The target is an HTH hxlR-type domain-containing protein from bacteria.

Target sequence (residues unprefixed): MPRSLDDAVIPLGTPRPDPTCSIAATLEAVGDRWTLLILRDLFRGVRRFEALHRDLGIARNLLTNRLHRLADLGMVHRVPYHDRPVRHEYRLTTKGADLSPALVALMHWGDRWYATDGPPTLLVHDACGTPLDQAVSCPSCDESVTPHHIRSRPGPGRSTEKSGR

Starting antibody Fv (heavy chain H: and light chain L:, each numbered sequentially): VH: EVQLVESGGGLVQPGGSLRLSCAASGFTFRLYDMHWVRQAPGKGLEWVAEFNPLLNDGYYADSVKGRFTISADTSKNTAYLQMNSLRAEDTAVYYCAREGDPRKTPSNVGYLAYWGQGTLVTVSS VL: DIQMTQSPSSLSASVGDRVTITCRASQSISSKLAWYQQKPGKAPKLLIYSASSLESGVPSRFSGSRSGTDFTLTISSLQPEDFATYYCQQYSVLPFTFGQGTKVEIK

Here is the predicted structure of the unmutated complex.
Amino acid sequence: MPRSLDDAVIPLGTPRPDPTCSIAATLEAVGDRWTLLILRDLFRGVRRFEALHRDLGIARNLLTNRLHRLADLGMVHRVPYHDRPVRHEYRLTTKGADLSPALVALMHWGDRWYATDGPPTLLVHDACGTPLDQAVSCPSCDESVTPHHIRSRPGPGRSTEKSGR
Amino acid sequence: EVQLVESGGGLVQPGGSLRLSCAASGFTFRLYDMHWVRQAPGKGLEWVAEFNPLLNDGYYADSVKGRFTISADTSKNTAYLQMNSLRAEDTAVYYCAREGDPRKTPSNVGYLAYWGQGTLVTVSS
Amino acid sequence: DIQMTQSPSSLSASVGDRVTITCRASQSISSKLAWYQQKPGKAPKLLIYSASSLESGVPSRFSGSRSGTDFTLTISSLQPEDFATYYCQQYSVLPFTFGQGTKVEIK
């Protein structure tokens, strides 16, 4: 009987502490199509299970699994909004909300390469209405940096790497 | 080091208002959910509210919903609790608290790792 | 709301005693439970998070465990500085809720 298997089910993608690759750790948390689309909907204020299910068109058990994983990872809170019967909605935590710049970058890339009639959605600055833009900049040179000019080196998170090297 | 310092407590009459402050230092303020927890004299702890400074969004206990509002000024690293329509049962020491560091516990956050010293609010005639 | 039922409400113990405090959640909270220590006139101090993980700087005589919705804080050998009030708290679902506290007093 598979009820005991529910206790043994390992959640998709659980980031390890102190990763050797931060992108890999991020993908363990959110590296499937549905998780990023759920987060997109949460940013838009689509917070309730039935509304998420309707908007995304995915199987209910998959949506449940992904929402519970996001809650376990501390990216959302489950919050009651109805007393009888008790119903819950999902709200982003600060950890979950901090992924917003990455979602914006993905959307802009998708707009550029796949939106033949222009962006289906514009993200604008609330205060002035200007469409947003993103760049990687060097704080010392005060200039935008293209991918060709980016290089990596070991950071302080490589605690097993000793200075005697 | 992480430090949280509450201020703004005092004596107020029922129906009155107070604004509490929680000055924060030692961490990147906009990246952590902040909480208010209160403790009536001689009683246990009661969670009051959560605030997400990145989204400027708050969630409140039913006992204070509609009367209390959290806000923040991220340029000053300070959270505020605006308390209106105060009642005698709101008398308590009010603590601000910060959640644990998600970089240390990436899969299990929401506990309250850092607490201020508290500020006393007394609501009486 | 999730009720946290903590027992006992108080206990008396001697230095060196093993002390056990229990907390029961009214529904499943997974392992999203924390334990706090509070001394008179002071703010609470985090001891245990995730039901069993020891916060940095907390002595190893403190431990936490979970069996279903039942959670236990254990002090293996009570020290003079451990006389305080202890609270459990769930952080699975808002609103977060605390147990009513357990006062540990010197015998």
């Amino acid at each position: 009987m598979p009820r005991s298997l529910d206790d043994a089910v390992i959640p998709l993608g659980t980031p390890r502490p102190d990763p050797t690759c931060s992108i890999a750790a991020t993908l363990e948390a959110v590296g499937d199509r549905w998780t990023l689309l759920i987060l997109r909907d949460l940013f838009r204020g689509v917070r309730r299970f039935e509304a998420l299910h309707r908007d995304l068109g995915i199987a209910r058990n998959l949506l449940t699994n992904r929402l519970h994983r996001l809650a376990d990872l501390g990216m959302v809170h489950r919050v009651p909004y109805h007393d009888r019967p008790v119903r819950h909605e999902y709200r982003l935590t600060t950890k979950g909300a901090d992924l917003s710049p990455a979602l914006v970058a993905l959307m802009h890339w998708g707009d550029r390469w796949y939106a033949t009639d222009g962006p289906p959605t514009l993200l604008v600055h609330d205060a002035c209405g200007t469409p947003l833009d993103q760049a990687v900049s060097c704080p010392s040179c005060d200039e935008s940096v293209t991918p060709h000019h980016i290089r990596s080196r070991p950071g302080p998170g490589r605690s097993t790497e000793k200075s005697g090297r | 080091e992480v430090q949280l310092v509450e201020s703004g407590g005092g004596l107020v009459q029922p129906g009155g208002s107070l604004r509490l402050s929680c000055a924060a230092s030692g961490f990147t303020f906009r990246l952590y959910d902040m909480h208010w927890v209160r403790q009536a004299p001689g009683k246990g702890l009661e969670w009051v509210a959560e605030f997400n400074p990145l989204l400027n969004d708050g969630y409140y206990a039913d006992s204070v919903k509609g009367r209390f509002t959290i806000s923040a000024d991220t340029s000053k690293n300070t959270a505020y609790l605006q308390m209106n329509s105060l009642r005698a049962e709101d008398t308590a020491v009010y603590y601000c608290a910060r959640e644990g560091d998600p970089r240390k516990t990436p899969s299990n956050v929401g506990y309250l790792a850092y607490w201020g010293q508290g500020t006393l609010v007394t609501v009486s005639s | 709301d999730i009720q946290m039922t903590q027992s006992p409400s108080s206990l008396s113990a001697s230095v060196g005693d093993r002390v056990t405090i229990t907390c029961r959640a009214s529904q499943s909270i997974s392992s999203k439970l924390a334990w706090y220590q509070q001394k008179p006139g002071k703010a609470p101090k985090l001891l245990i998070y995730s039901a069993s993980s020891l916060e940095s700087g907390v002595p190893s005589r403190f431990s936490g465990s979970r069996s279903g919705t039942d959670f236990t804080l254990t002090i293996s050998s009570l020290q003079p500085e451990d006389f305080a009030t202890y609270y459990c708290q769930q952080y699975s679902v808002l609103p977060f809720t605390f147990g009513q506290g357990t006062k540990v007093e010197i015998k």

Every structure and change in binding here comes from computation, not measurement.

## Design 1

How is predicted binding affected by H:Leu54 to Tyr and H:Leu55 to Gln? Very negatively. In the starting design, these CDR-H2 leucines pack against the target: H:Leu54 on Ala97 and Asp98, H:Leu55 on Leu92 and Ala97. The variant has no reliable pose, but added bulk and polarity probably suit this largely nonpolar patch poorly.

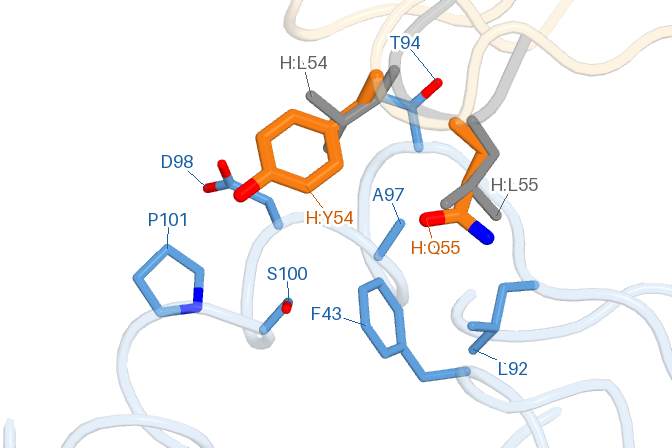
H:Leu54 to Tyr and H:Leu55 to Gln near Leu92, Ala97 and Asp98, with old side chains gray, new ones orange and target residues blue. Dashes in these pictures mark polar contacts in a single prediction; the text counts only contacts that most of the models share.

## Design 2

Is modelled binding tighter or looser after H:Asp33 to His and H:Pro53 to Thr? Much looser, with no dependable pose. H:Asp33 in CDR-H1 hydrogen-bonds to Thr94 through both its backbone and side chain, which a histidine ring may struggle to copy. H:Pro53 only grazes Thr94, though it could help shape CDR-H2.

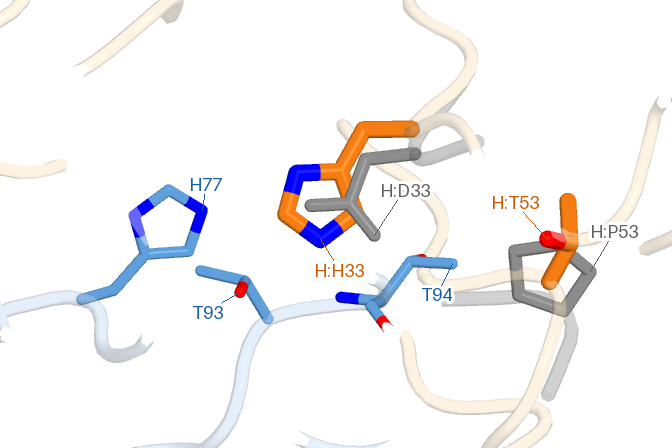
H:Asp33 to His and H:Pro53 to Thr near Thr93 and Thr94.

## Design 3

If H:Asn52 to Glu and L:Val93 to His were made, would predicted binding suffer? Yes, badly, and the antibody's placement becomes uncertain. H:Asn52 hydrogen-bonds to Thr94 and the backbone of Leu92 and Thr93. Glutamate is longer and cannot donate hydrogen bonds, a plausible problem, although L:Val93's packing on Arg78 may also be disturbed.

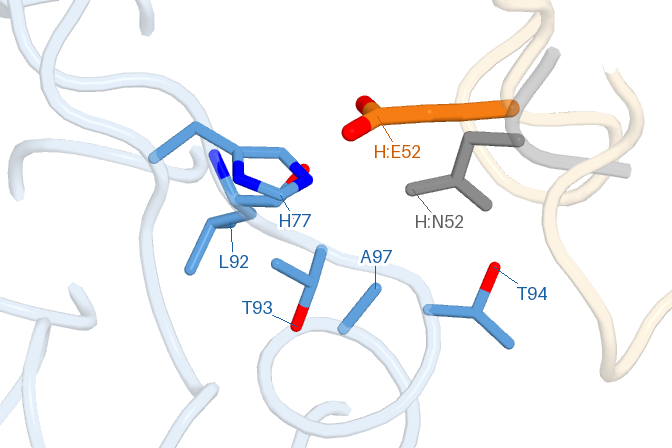
H:Asn52 to Glu near Leu92, Thr93 and Thr94.

## Design 4

How do H:Tyr32 to Glu and L:Leu94 to Phe affect computed binding? Negatively. H:Tyr32 only brushes Thr94, whereas L:Leu94 in CDR-L3 packs on His77 and Val79 and forms a backbone hydrogen bond with Arg78. Phenylalanine might crowd that strand, but without a trustworthy pose the cause stays open.

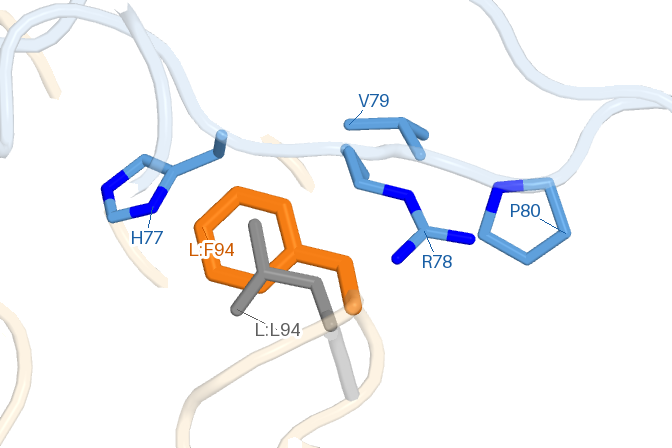
L:Leu94 to Phe beside His77, Arg78 and Val79.

## Design 5

Tighter or looser predicted binding after H:Leu54 to Phe and H:Pro106 to Leu? Far looser, and no clear pose emerges. A second aromatic replacement for H:Leu54 fares poorly, suggesting limited room against Ala97 and Asp98. However, losing H:Pro106, which skims Pro15, Leu73 and Lys95, could also reshape CDR-H3.

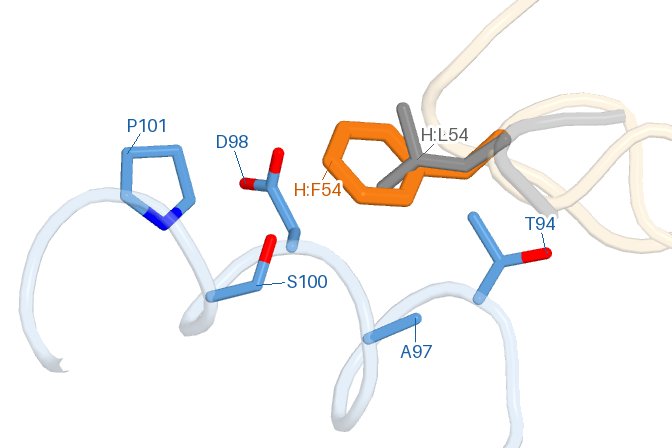
H:Leu54 to Phe near Ala97 and Asp98.

## Design 6

Would modelled binding suffer from L:Lys32 to Tyr and L:Val93 to Ser? No, it would improve, making this the best design so far. In CDR-L1, lysine's hydrogen bond to the Ala71 backbone gives way to a tyrosine that packs on Asp72 and hydrogen-bonds to its side chain and backbone. L:Ser93 still packs on Arg78, and H:Asn108 gains a backbone hydrogen bond with Asp72. This richer hold on Asp72 likely helps, though neither substitution is tested alone.

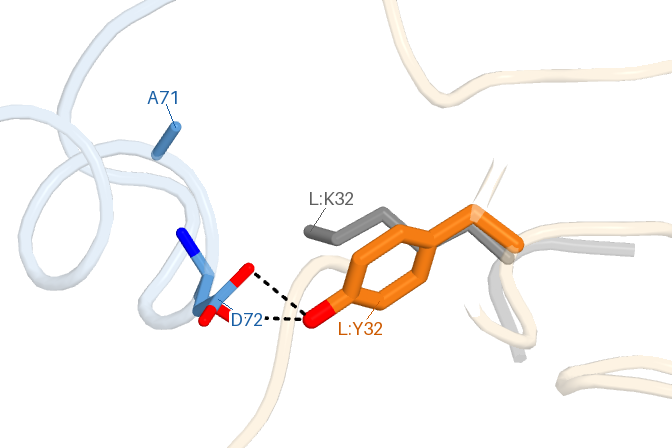
L:Lys32 to Tyr beside Ala71 and Asp72.

## Design 7

Starting from Design 6, what do H:Leu55 to Tyr and L:Ser92 to Val do to predicted binding? They weaken it greatly, leaving no convincing pose. Tyrosine may be too large for H:Leu55's place against Leu92 and Ala97. L:Ser92 makes only glancing contact with Arg78, and valine offers that charge no partner.

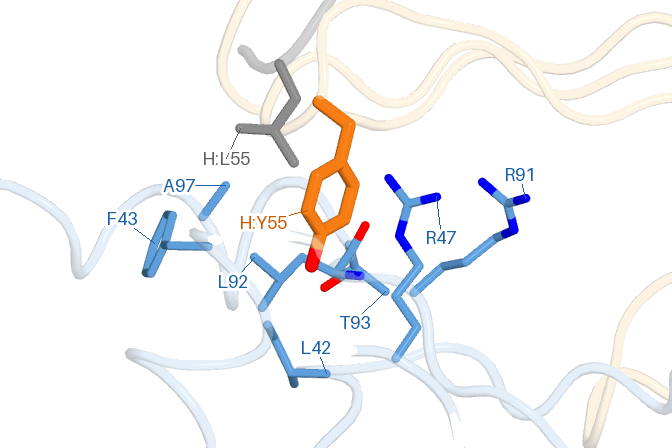
H:Leu55 to Tyr, overlaid on the earlier design's pose, near Phe43, Leu92 and Ala97.

## Design 8

Is computed binding tighter or looser with H:Pro53 to Leu, H:Leu55 to Ile and H:Tyr59 to Arg? Much looser, with the pose unresolved. Isoleucine branches closer to the backbone than leucine, and losing proline could alter the loop. H:Tyr59 packs on Val79 and Arg91, so arginine there might bring like charges together. Any of these could contribute.

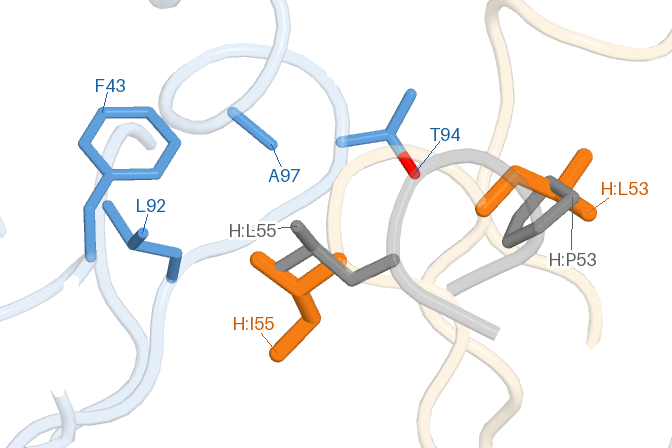
H:Leu55 to Ile and H:Pro53 to Leu, overlaid on the earlier design's pose, near Leu92, Thr94 and Ala97.

## Design 9

If H:Ser107 to Glu and H:Gly110 to Glu were made in CDR-H3, would predicted binding suffer? No, it would hold about steady, and Design 6 remains the best design so far. H:Glu107, like serine, only grazes Asp72 and Leu73. H:Glu110 packs on His77 where glycine had no lasting contact, and H:Glu50 packs there too, yet these additions bring no clear benefit.

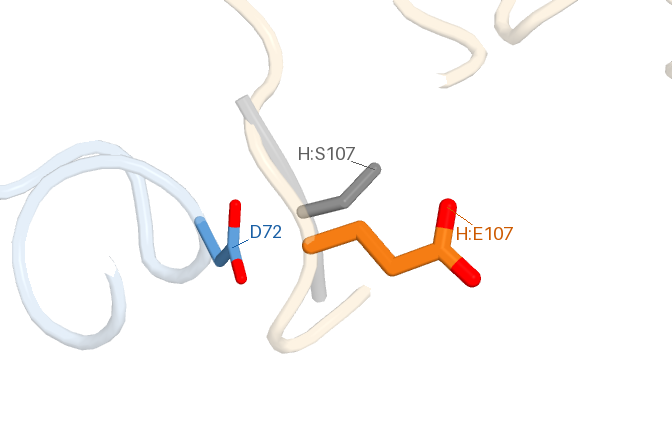
H:Ser107 to Glu near Asp72.

## Design 10

How does modelled binding respond to H:Leu55 to Tyr and H:Asn108 to Asp? Very poorly, and no pose is well supported. Tyrosine again replaces the leucine packed on Leu92 and Ala97. H:Asn108 packs on Gly74 and shares a backbone hydrogen bond with Asp72, whose negative charge might repel an aspartate.

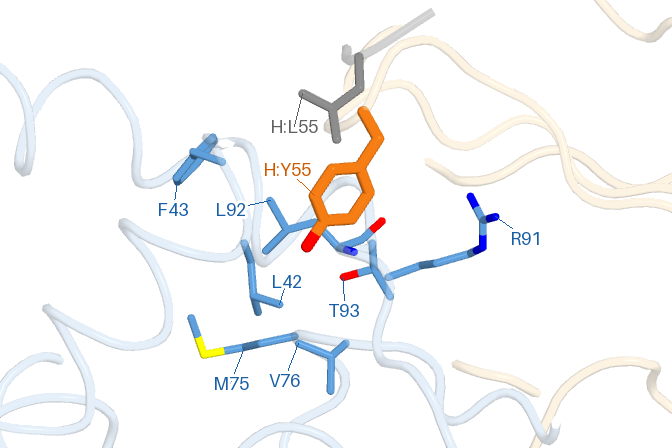
H:Leu55 to Tyr, overlaid on the earlier design's pose, near Phe43 and Leu92.

## Design 11

Tighter or looser predicted binding after H:Arg30 to Glu and H:Asp33 to Thr? Far looser, with no settled placement. H:Arg30 lies near Asp98, its salt-bridge partner in the starting design, so reversing its charge invites repulsion. Threonine probably cannot reproduce H:Asp33's hydrogen bonds to Thr94.

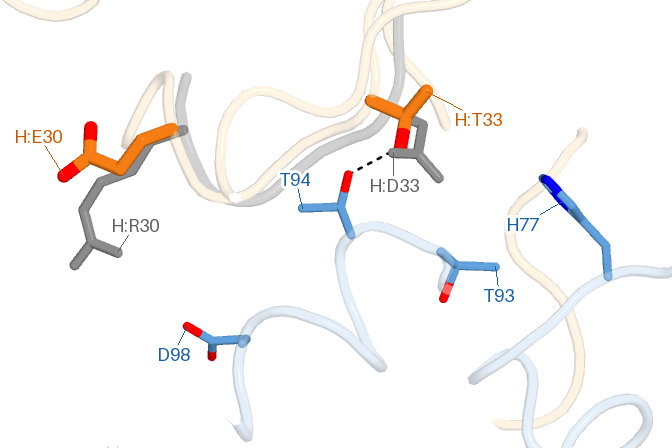
H:Asp33 to Thr and H:Arg30 to Glu near Thr94 and Asp98.

## Design 12

Would H:Ser107 to Glu and L:Ser92 to Asp hurt computed binding? No, they would improve it, and this becomes the best design so far. L:Asp92 turns serine's faint contact with Arg78 into a salt bridge, and H:Glu50 gains packing on His77. H:Glu107 merely skims Asp72, Leu73 and Gly74. Since it also appears in the neutral Design 9, the salt bridge is the likelier explanation.

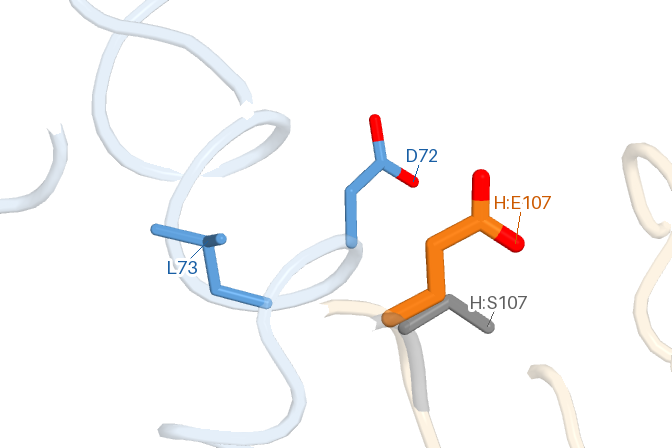
H:Ser107 to Glu near Asp72 and Leu73.

## Design 13

Starting from Design 12, how is predicted binding affected by H:Leu54 to Thr and H:Asn108 to Leu? Negatively. H:Leu54 packs on Thr94, Ala97 and Asp98, but the smaller threonine reaches only Ala97. H:Leu108 keeps the backbone bond with Asp72 and adds packing on Gly74, while H:Pro102 and H:Pro106 gain contacts with Lys95. The lost leucine packing may outweigh these gains.

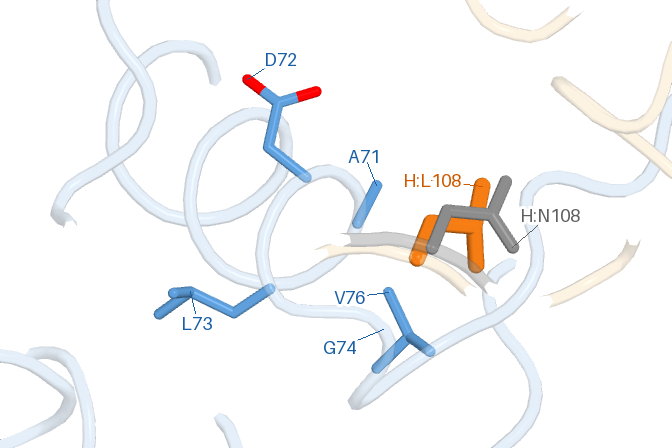
H:Asn108 to Leu near Asp72 and Gly74.

## Design 14

Is modelled binding tighter or looser after H:Tyr59 to Ile and L:Tyr32 to Asn? Looser. H:Ile59 preserves tyrosine's packing on Val79 and Arg91, but L:Asn32 loses both the hydrogen bond and the packing with Asp72. Asparagine is probably too short, and a new backbone hydrogen bond from H:Pro106 to Lys95 apparently does not compensate.

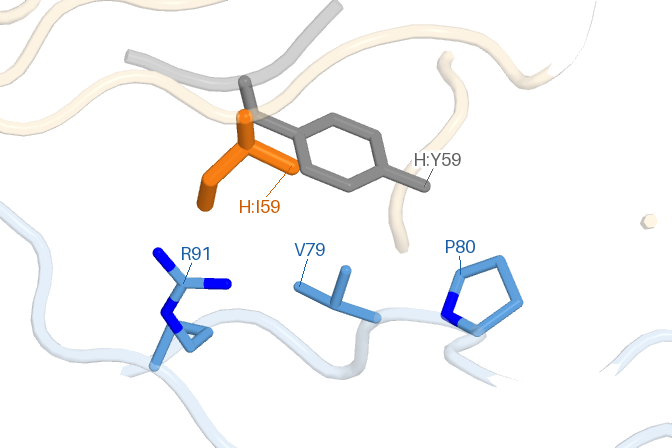
H:Tyr59 to Ile beside Val79 and Arg91.

## Design 15

If H:Glu99 to Met, H:Val109 to Thr and H:Gly110 to Glu were made, would predicted binding suffer? No, it would improve, giving the best design so far. H:Glu110 adds packing on His77, while H:99 and H:109 have no persistent target contact before or after. That packing brings no clear gain in Design 9, so contacts alone do not explain the result. Perhaps removing H:Glu99's charge makes another glutamate in CDR-H3 easier to accommodate.

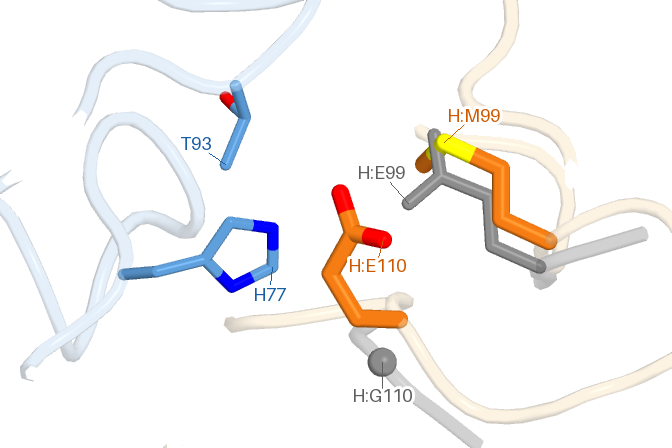
H:Gly110 to Glu and H:Glu99 to Met near His77 and Thr93.

## Design 16

Starting from Design 15, how do H:Asp33 to Ser, H:Asn108 to Gln and L:Phe96 to Arg affect computed binding? Very negatively. H:Ser33 loses aspartate's hydrogen bonds to Thr94 and packing on Thr93 and Thr94, and L:Arg96 only brushes His77, where phenylalanine packs. H:Glu50 also lets go of His77, and H:Asn52 loses its bond to Thr93. H:Gln108 retains the backbone bond with Asp72, so the other two substitutions are the likelier causes.

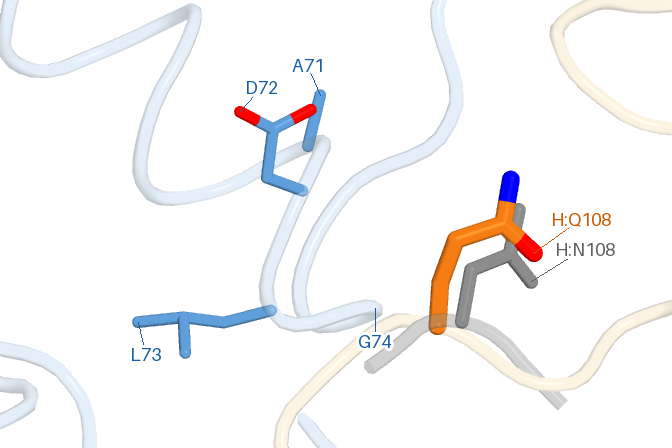
H:Asn108 to Gln near Asp72 and Gly74.

## Design 17

Tighter or looser predicted binding after H:Asn52 to Tyr, H:Gly58 to Arg and H:Pro106 to Arg? Much looser. H:Tyr52 trades asparagine's hydrogen bonds with Leu92, Thr93 and Thr94 for one with His77, and packs on His77, Leu92 and Thr93. H:Asp33 loses its packing and its bond to the Thr94 backbone. H:Arg58 makes no lasting contact, while H:Arg106 packs on Ala25 and forms a salt bridge with Glu28. These new contacts seem unable to replace the disrupted network around Thr94.

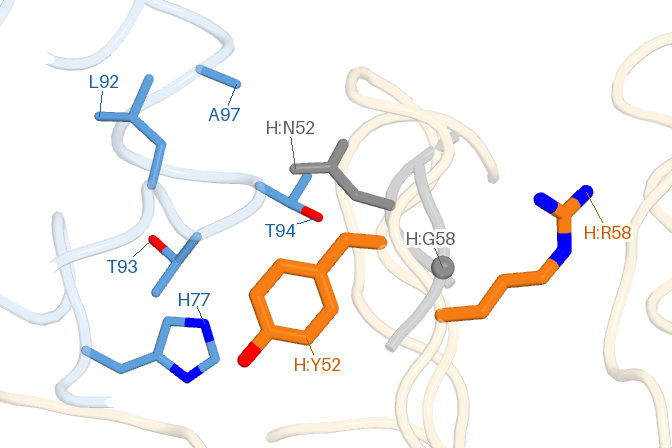
H:Asn52 to Tyr and H:Gly58 to Arg near His77, Leu92 and Thr94.

## What the predictions favor

Design 15 is the best overall, with a confidently modelled interface and far better predicted binding than the start. It carries all seven substitutions from Designs 6, 12 and 15.

Final sequence: VH: EVQLVESGGGLVQPGGSLRLSCAASGFTFRLYDMHWVRQAPGKGLEWVAEFNPLLNDGYYADSVKGRFTISADTSKNTAYLQMNSLRAEDTAVYYCARMGDPRKTPENTEYLAYWGQGTLVTVSS VL: DIQMTQSPSSLSASVGDRVTITCRASQSISSYLAWYQQKPGKAPKLLIYSASSLESGVPSRFSGSRSGTDFTLTISSLQPEDFATYYCQQYDSLPFTFGQGTKVEIK

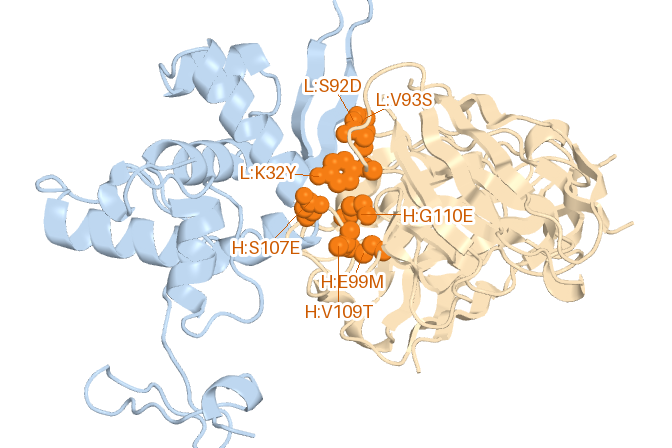
The whole final complex, with the target pale blue, the binder pale orange and side chains that differ from the start as orange spheres.

The predictions favor compact polar side chains, H:Asp33 and H:Asn52, hydrogen-bonding around Thr94. Beside them, they favor leucines at H:54 and H:55 covering Leu92, Ala97 and Asp98. Every design altering one of these four fares worse, though always with other substitutions present.

Along the His77 to Val79 strand, the favored arrangement combines nonpolar packing from L:Leu94, L:Phe96 and H:Tyr59 with glutamates at H:50 and H:110 against His77. Asp72 suits a long side chain that both packs and hydrogen-bonds, as L:Tyr32 does, plus the backbone of H:108. Charged target residues pair with their opposites: Arg78 with L:Asp92, Arg91 with H:Asp57, and Asp98 with H:Arg30.

The predictions argue against aromatic bulk at the CDR-H2 leucines, side chains too short to keep existing contacts, like charges placed together, and new contacts gained at the expense of the Thr94 hydrogen bonds.